# Shaping a minibinder for a strand-rich surface

How can a small protein satisfy backbone hydrogen-bonding groups, cover aromatic rings and accommodate charged side chains, all on one surface? That is the problem posed by this site on a regulator of ribonuclease activity B domain-containing protein from Geodermatophilaceae.

Target sequence: MGELSLPEQLALTAETVEQNLAHGDQVHAPRPIDHTAAFRARRAAVAAGDELTAAGYRVDGLYRRLLTVWLEFSAMTAVDHATAAAFTEEVVGIVRRHGGRYDGWGGFLVPPDPA

Starting binder: MEELSDEEIERKAEEAIRAAREGRETPEEAAIRILESVGLPPLEYWIGPHPSEPPDPGDRFLRYLRRVINAYQDEELRRAARRIIEAADRIIER

Structure prediction before any mutation:
């Protein structure tokens, strides 16, 4: 666990925002954003989920695949660079404090209005 | 919206999962197609920063559907999409 540092995770987030922009996404529009994190123990995932819930996220799933416990959670957020960097820092911090690995985020595009 | 029988939904889910597993469509394409085929609104393509996808395309199809249902804000739409998810879950367990 902890294979990427926070700066590395922020770099991946910035790359993702650039991909959203390249596809015409209206990055300041809130939309459901899903996150995934991995843990070795169920207790750790539950504790992280409790802290994420306290921080305003909704826990959408907790399940085991192979030897990994996956935690899925979401919030309504924009994905502009500043907003995405902020939630990346927040969720990576929470997940790592509980010994987990943050595995990324995503959401549907918010397309521009037609002319 | 037109409502299909549970049997029709199951047949559509079977076809979509097969198409994804056989590589004829991506899991995302298959999910969009089944949603459109039952009259549910499509959403723009999913773009995520990290490839944490299950190895089985059927599981990726199911994960994508769950993401779509989380994006629906209307309870009626979520309920309708859940019928598809439940059918797909049964098929993948087979």
């Amino acid at each position: 666990m902890g294979e990427l540092s926070l700066p590395e995770q922020l770099a991946l987030t910035a790359e993702t925002v650039e991909q959203n922009l390249a596809h015409g996404d209206q990055v300041h529009a809130p939309r459901p954003i899903d996150h995934t994190a991995a843990f070795r123990a169920r207790r750790a995932a539950v504790a992280a989920g409790d802290e994420l819930t306290a921080a305003g996220y909704r826990v959408d799933g907790l399940y085991r695949r192979l030897l990994t416990v996956w935690l899925e959670f979401s919030a309504m957020t924009a994905v502009d660079h500043a907003t995405a960097a902020a939630f990346t820092e927040e969720v990576v911090g929470i997940v790592r404090r509980h010994g987990g690995r943050y595995d990324g985020w995503g959401g549907f595009l918010v397309p521009p209005d037609p002319a | 919206m037109e409502e299909l029988s549970d049997e029709e939904i199951e047949r559509k889910a079977e076809e979509a999962i097969r198409a994804a597993r056989e590589g004829r469509e991506t899991p995302e394409e298959a999910a969009i197609r089944i949603l459109e085929s039952v009259g549910l609104p499509p959403l723009e393509y999913w773009i995520g920063p990290h490839p944490s996808e299950p190895p089985d395309p059927g599981d990726r199809f199911l994960r994508y559907l769950r993401r779509v249902i989380n994006a629906y804000q209307d309870e009626e739409l979520r309920r309708a999409a859940r019928r598809i998810i439940e059918a797909a879950d049964r098929i993948i367990e087979r």

Every structure here, and every gain, loss or lack of effect, is computed rather than measured. Each step tests a swap in the binder against the reference, the best design so far.

## 1. R67→N

What happens when R67, in the binder's third helix, becomes asparagine?

The swap is predicted to be neutral, and the reference stays. R67 only grazes target D34, T36 and F108, so there may be little to lose, although the variant's placement is uncertain.

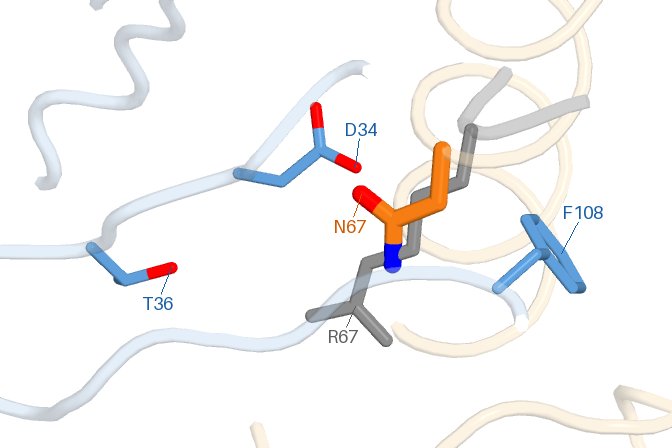
R67→N, with the old side chain gray, the new one orange, and target D34, T36 and F108 blue. Throughout, dashed lines are the polar contacts of just the one model drawn; some don't hold up in repeat predictions, and the text doesn't count them.

## 2. G48→V

How does valine fare in place of G48 in the binder's strand?

It is predicted to be deleterious and is dropped. G48 lightly touches target T16, W105 and G106. A branched side chain may crowd them, but the variant cannot be placed reliably.

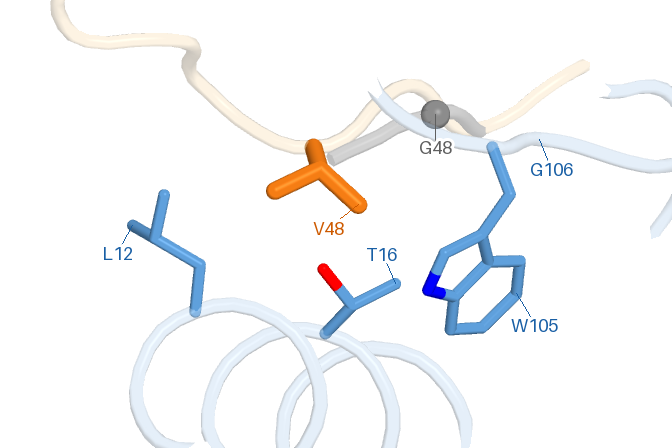
G48→V with target L12, T16, W105 and G106.

## 3. W46→Y

What does exchanging the binder strand's W46 for tyrosine do?

This swap is predicted to be beneficial and joins the reference. Both rings rest against target D34, G106, G107 and F108, but tyrosine adds a hydrogen bond to D34, a plausible source of the gain. Binder Y45 also gains a backbone hydrogen bond with target L109, while binder I47 trades L109 for target Q19 and N20.

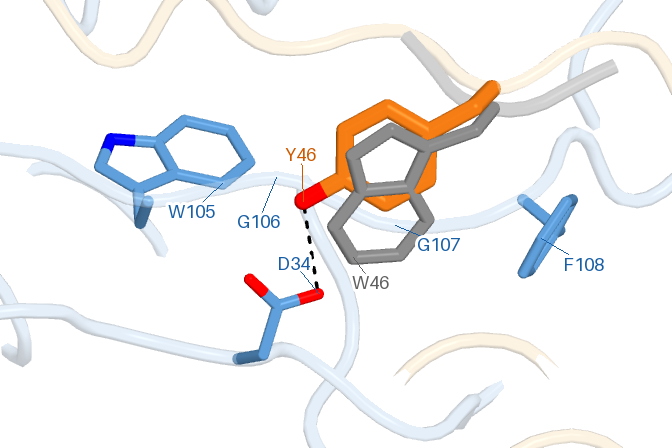
W46→Y with target D34, W105, G106, G107 and F108.

## 4. P51→G

What if binder loop residue P51 becomes glycine?

The change is predicted to be neutral and is not kept. Packing against target D103 gives way to a backbone hydrogen bond with it, perhaps an even trade. Binder R66 also meets target Y63.

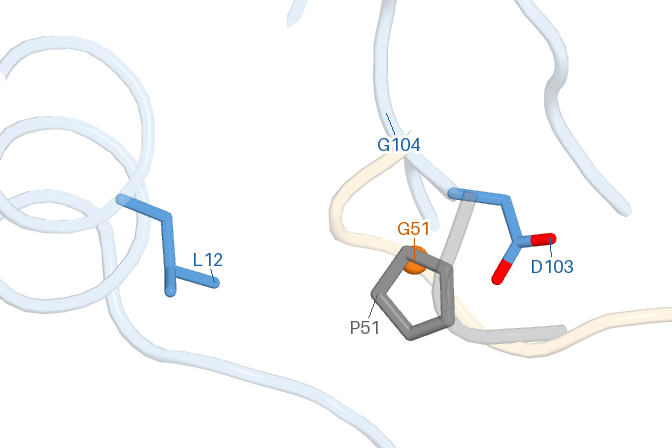
P51→G with target L12, D103 and G104.

## 5. R66→E

What follows from reversing the charge at R66 in the binder's third helix?

The reversal is predicted to be deleterious, so arginine stays. In the reference it brushes target E72, which might repel a glutamate, though no dependable arrangement emerges for the variant.

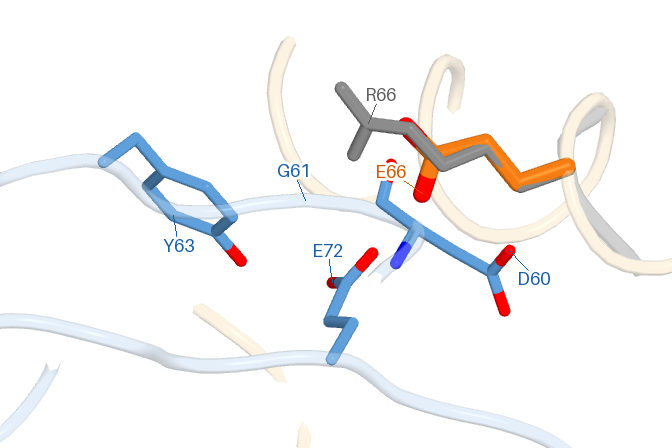
R66→E, laid onto the earlier design's pose, with target D60, G61, Y63 and E72.

## 6. R21→P

How does the binder respond to proline at R21 in its first helix?

Proline is predicted to be deleterious and is set aside. R21 has no lasting target contact and the variant's position is unclear, so contacts offer no explanation. Proline may disrupt the helix.

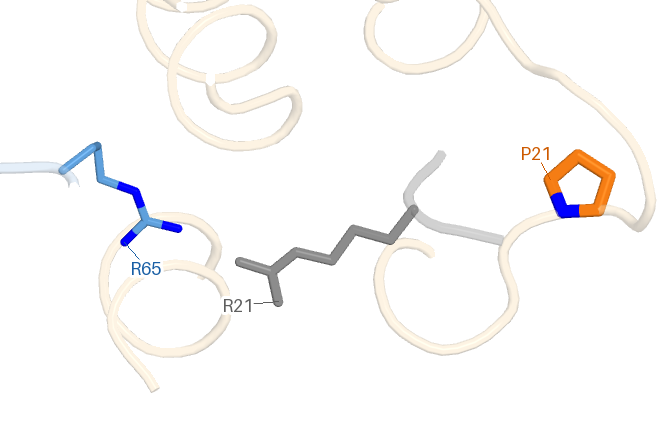
R21→P, laid onto the earlier design's pose, with target R65.

## 7. G48→Y

What about tyrosine at the binder strand's G48?

It is predicted to be deleterious, and glycine remains. The variant has no reliable placement, but glycine's light contact with target T16, W105 and G106 may leave too little room for a ring.

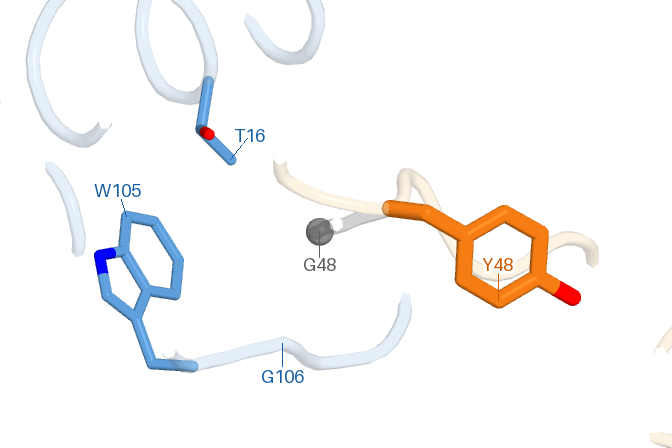
G48→Y with target T16, W105 and G106.

## 8. R63→Y

What does tyrosine do in place of R63 in the binder's third helix?

This swap is predicted to be deleterious and is discarded. R63 skims target T36 and D103. Losing its positive charge near that aspartate may matter, though the variant's contacts are uncertain.

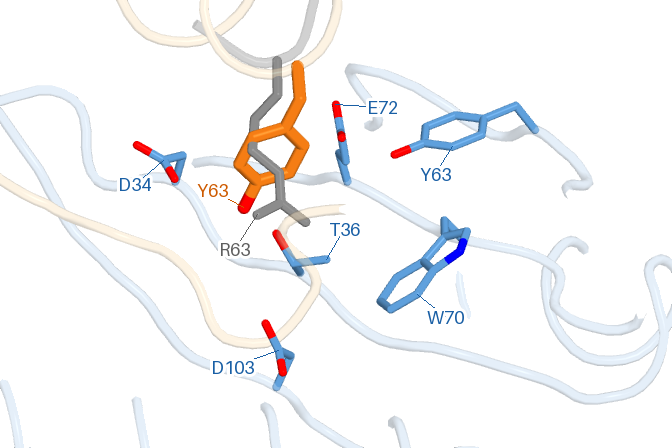
R63→Y, laid onto the earlier design's pose, with target D34, T36, Y63, W70, E72 and D103.

## 9. Y64→T

What happens when Y64, in the same binder helix, becomes threonine?

The effect is predicted to be neutral, leaving the reference unchanged. A faint contact with target F108 disappears, and binder H50 loses target W105. Possibly in compensation, binder R66 settles against target Y63 and E72, and binder R67 hydrogen-bonds to the W105 backbone.

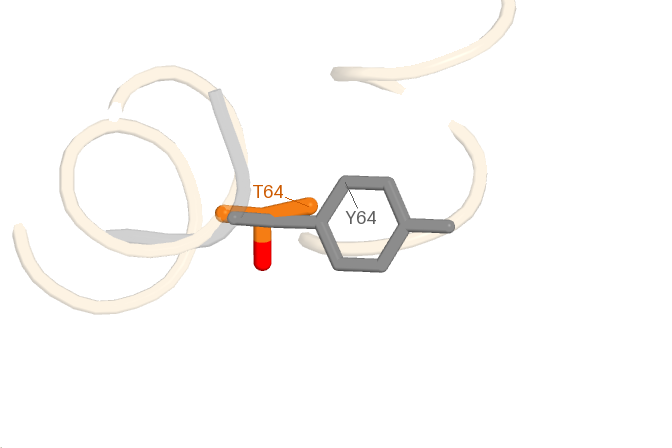
Y64→T, with the old binder laid onto the new pose and no target residue close enough to draw.

## 10. E44→G

How does glycine compare with E44 in the loop before the binder's strand?

Glycine is predicted to be beneficial and is carried forward. Either residue only grazes target F108. Elsewhere, binder H50 gains a hydrogen bond to target D103, and binder R66 rests against target Y63 and E72. A more flexible or less negative loop may let the binder seat better.

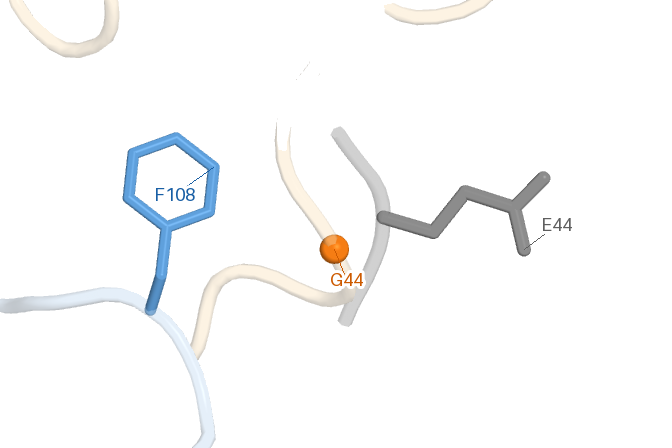
E44→G with target F108.

## 11. L43→F

What if the neighbouring binder loop residue, L43, becomes phenylalanine?

The swap is predicted to be deleterious, so leucine stays. Both lie against target F108, but the H50 and R66 contacts the binder just gained are lost. The bulkier ring may shift the binder's seating.

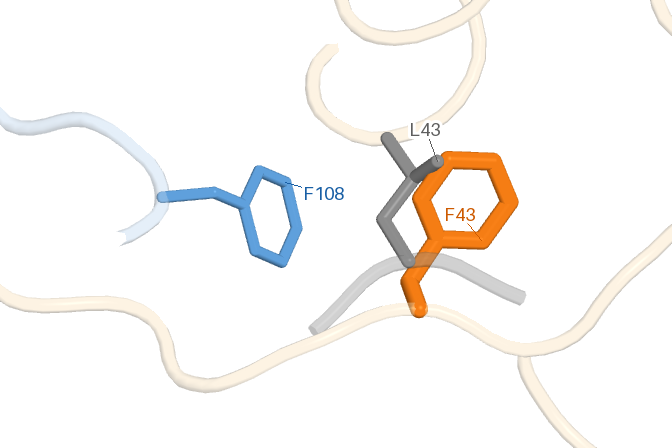
L43→F with target F108.

## 12. G48→F

How does phenylalanine fare at the binder strand's G48?

It is predicted to be strongly deleterious and is rejected. Glycine's light contacts vanish, and the ring finds no stable partner. Binder Y46 loses its packing against target D34, and binder H50 loses target D103 and W105. Crowding would explain valine, tyrosine and phenylalanine alike.

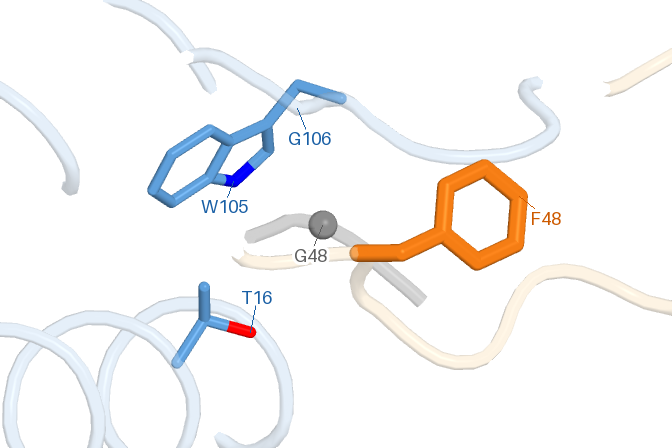
G48→F with target T16, W105 and G106.

## 13. P49→S

What does serine do in place of the binder strand's P49?

Serine is predicted to be strongly beneficial and enters the reference. Proline only brushes target T16, Q19 and W105, whereas serine makes a backbone-to-backbone hydrogen bond with W105. Proline lacks an amide hydrogen, so replacing it probably extends the strand pairing. Binder H50 also gains a hydrogen bond to target D34 and moves its bond with target D103 to that residue's backbone.

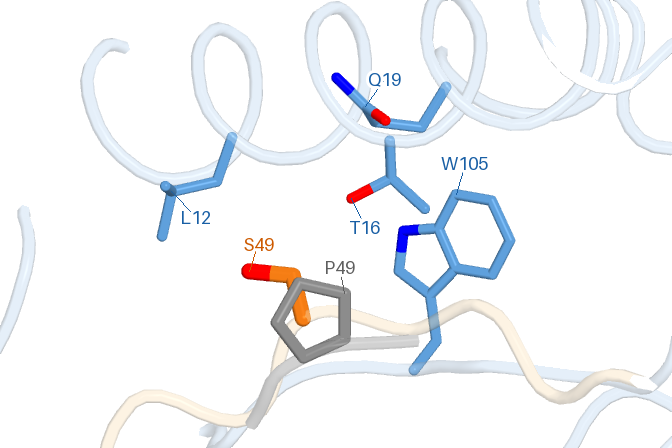
P49→S with target L12, T16, Q19 and W105.

## 14. N70→E

What happens when N70, in the binder's third helix, becomes glutamate?

This change is predicted to be strongly deleterious and is dropped. N70 lies against target D60, and its backbone hydrogen-bonds to target R58. A longer, negative side chain may be repelled by D60 and nearby target E72, although the variant cannot be positioned with confidence.

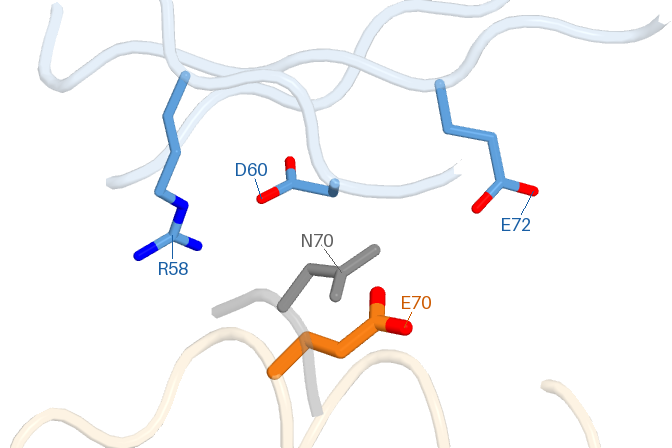
N70→E with target R58, D60 and E72.

## 15. I47→T

How does threonine compare with I47 in the binder's strand?

Threonine is predicted to be deleterious, so isoleucine remains. It keeps the backbone bond with target G107, hydrogen-bonds to target N20 and touches target L109, but gives up packing against target Q19, N20 and H23. That packing appears to be worth more.

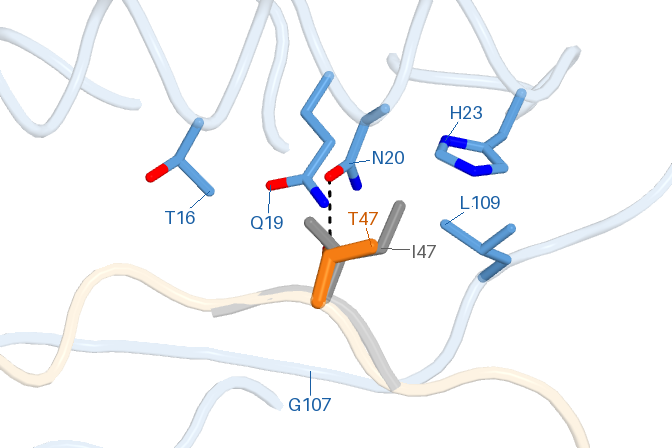
I47→T with target T16, Q19, N20, H23, G107 and L109.

## 16. I69→K

What if I69, in the binder's third helix, becomes lysine?

The swap is predicted to be beneficial and is kept. Isoleucine has no persistent target contact, while lysine hydrogen-bonds to the backbone of target D60. Binder R78 also gains a salt bridge with D60. A long, positive side chain seems to suit this acidic spot.

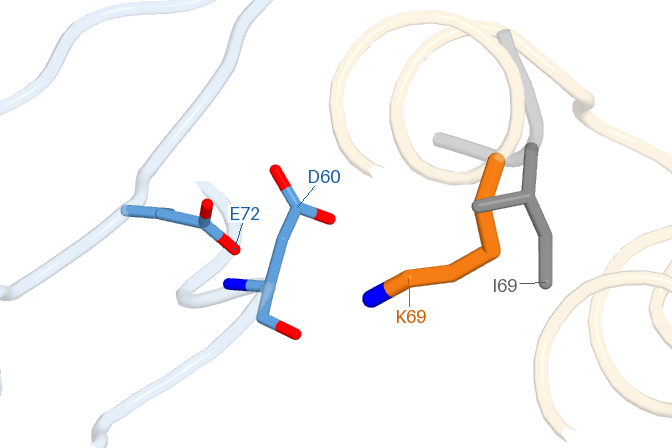
I69→K with target D60 and E72.

## The resulting design

Which design ranks highest?

It is the one carrying E44→G/W46→Y/P49→S/I69→K. Together these swaps are predicted to be strongly beneficial relative to the start, and the interface is modelled with confidence.

Final binder: MEELSDEEIERKAEEAIRAAREGRETPEEAAIRILESVGLPPLGYYIGSHPSEPPDPGDRFLRYLRRVKNAYQDEELRRAARRIIEAADRIIER

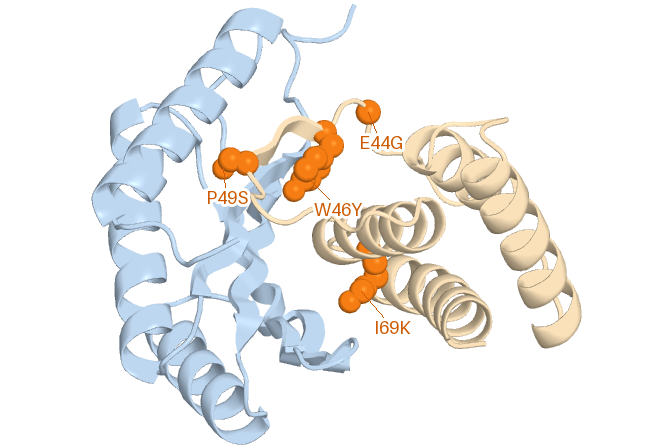
The final complex, with the target pale blue, the binder pale orange and the side chains that differ from the start as orange spheres.

## What does this target want from a binder?

The predictions favor an extended segment in which binder positions 45, 47 and 49 pair with the backbone of target L109, G107 and W105. Along it, they prefer a hydrogen-bonding tyrosine at 46 for target D34, hydrophobic isoleucine at 47 against the target helix, glycine at 48, and a free backbone amide at 49, as serine provides. Glycine suits binder position 44, while binder L43, Y46, Y64, V68 and A71 cover target F108, though Y64 appears replaceable.

On the binder's third helix, the predictions favor positive side chains at 63, 66 and 69, near target D103, E72 and D60, and neutral asparagine at 70. They disfavor bulk at binder position 48, phenylalanine at 43, threonine at 47, tyrosine at 63, negative charge at 66 or 70, and proline at 21 or 49.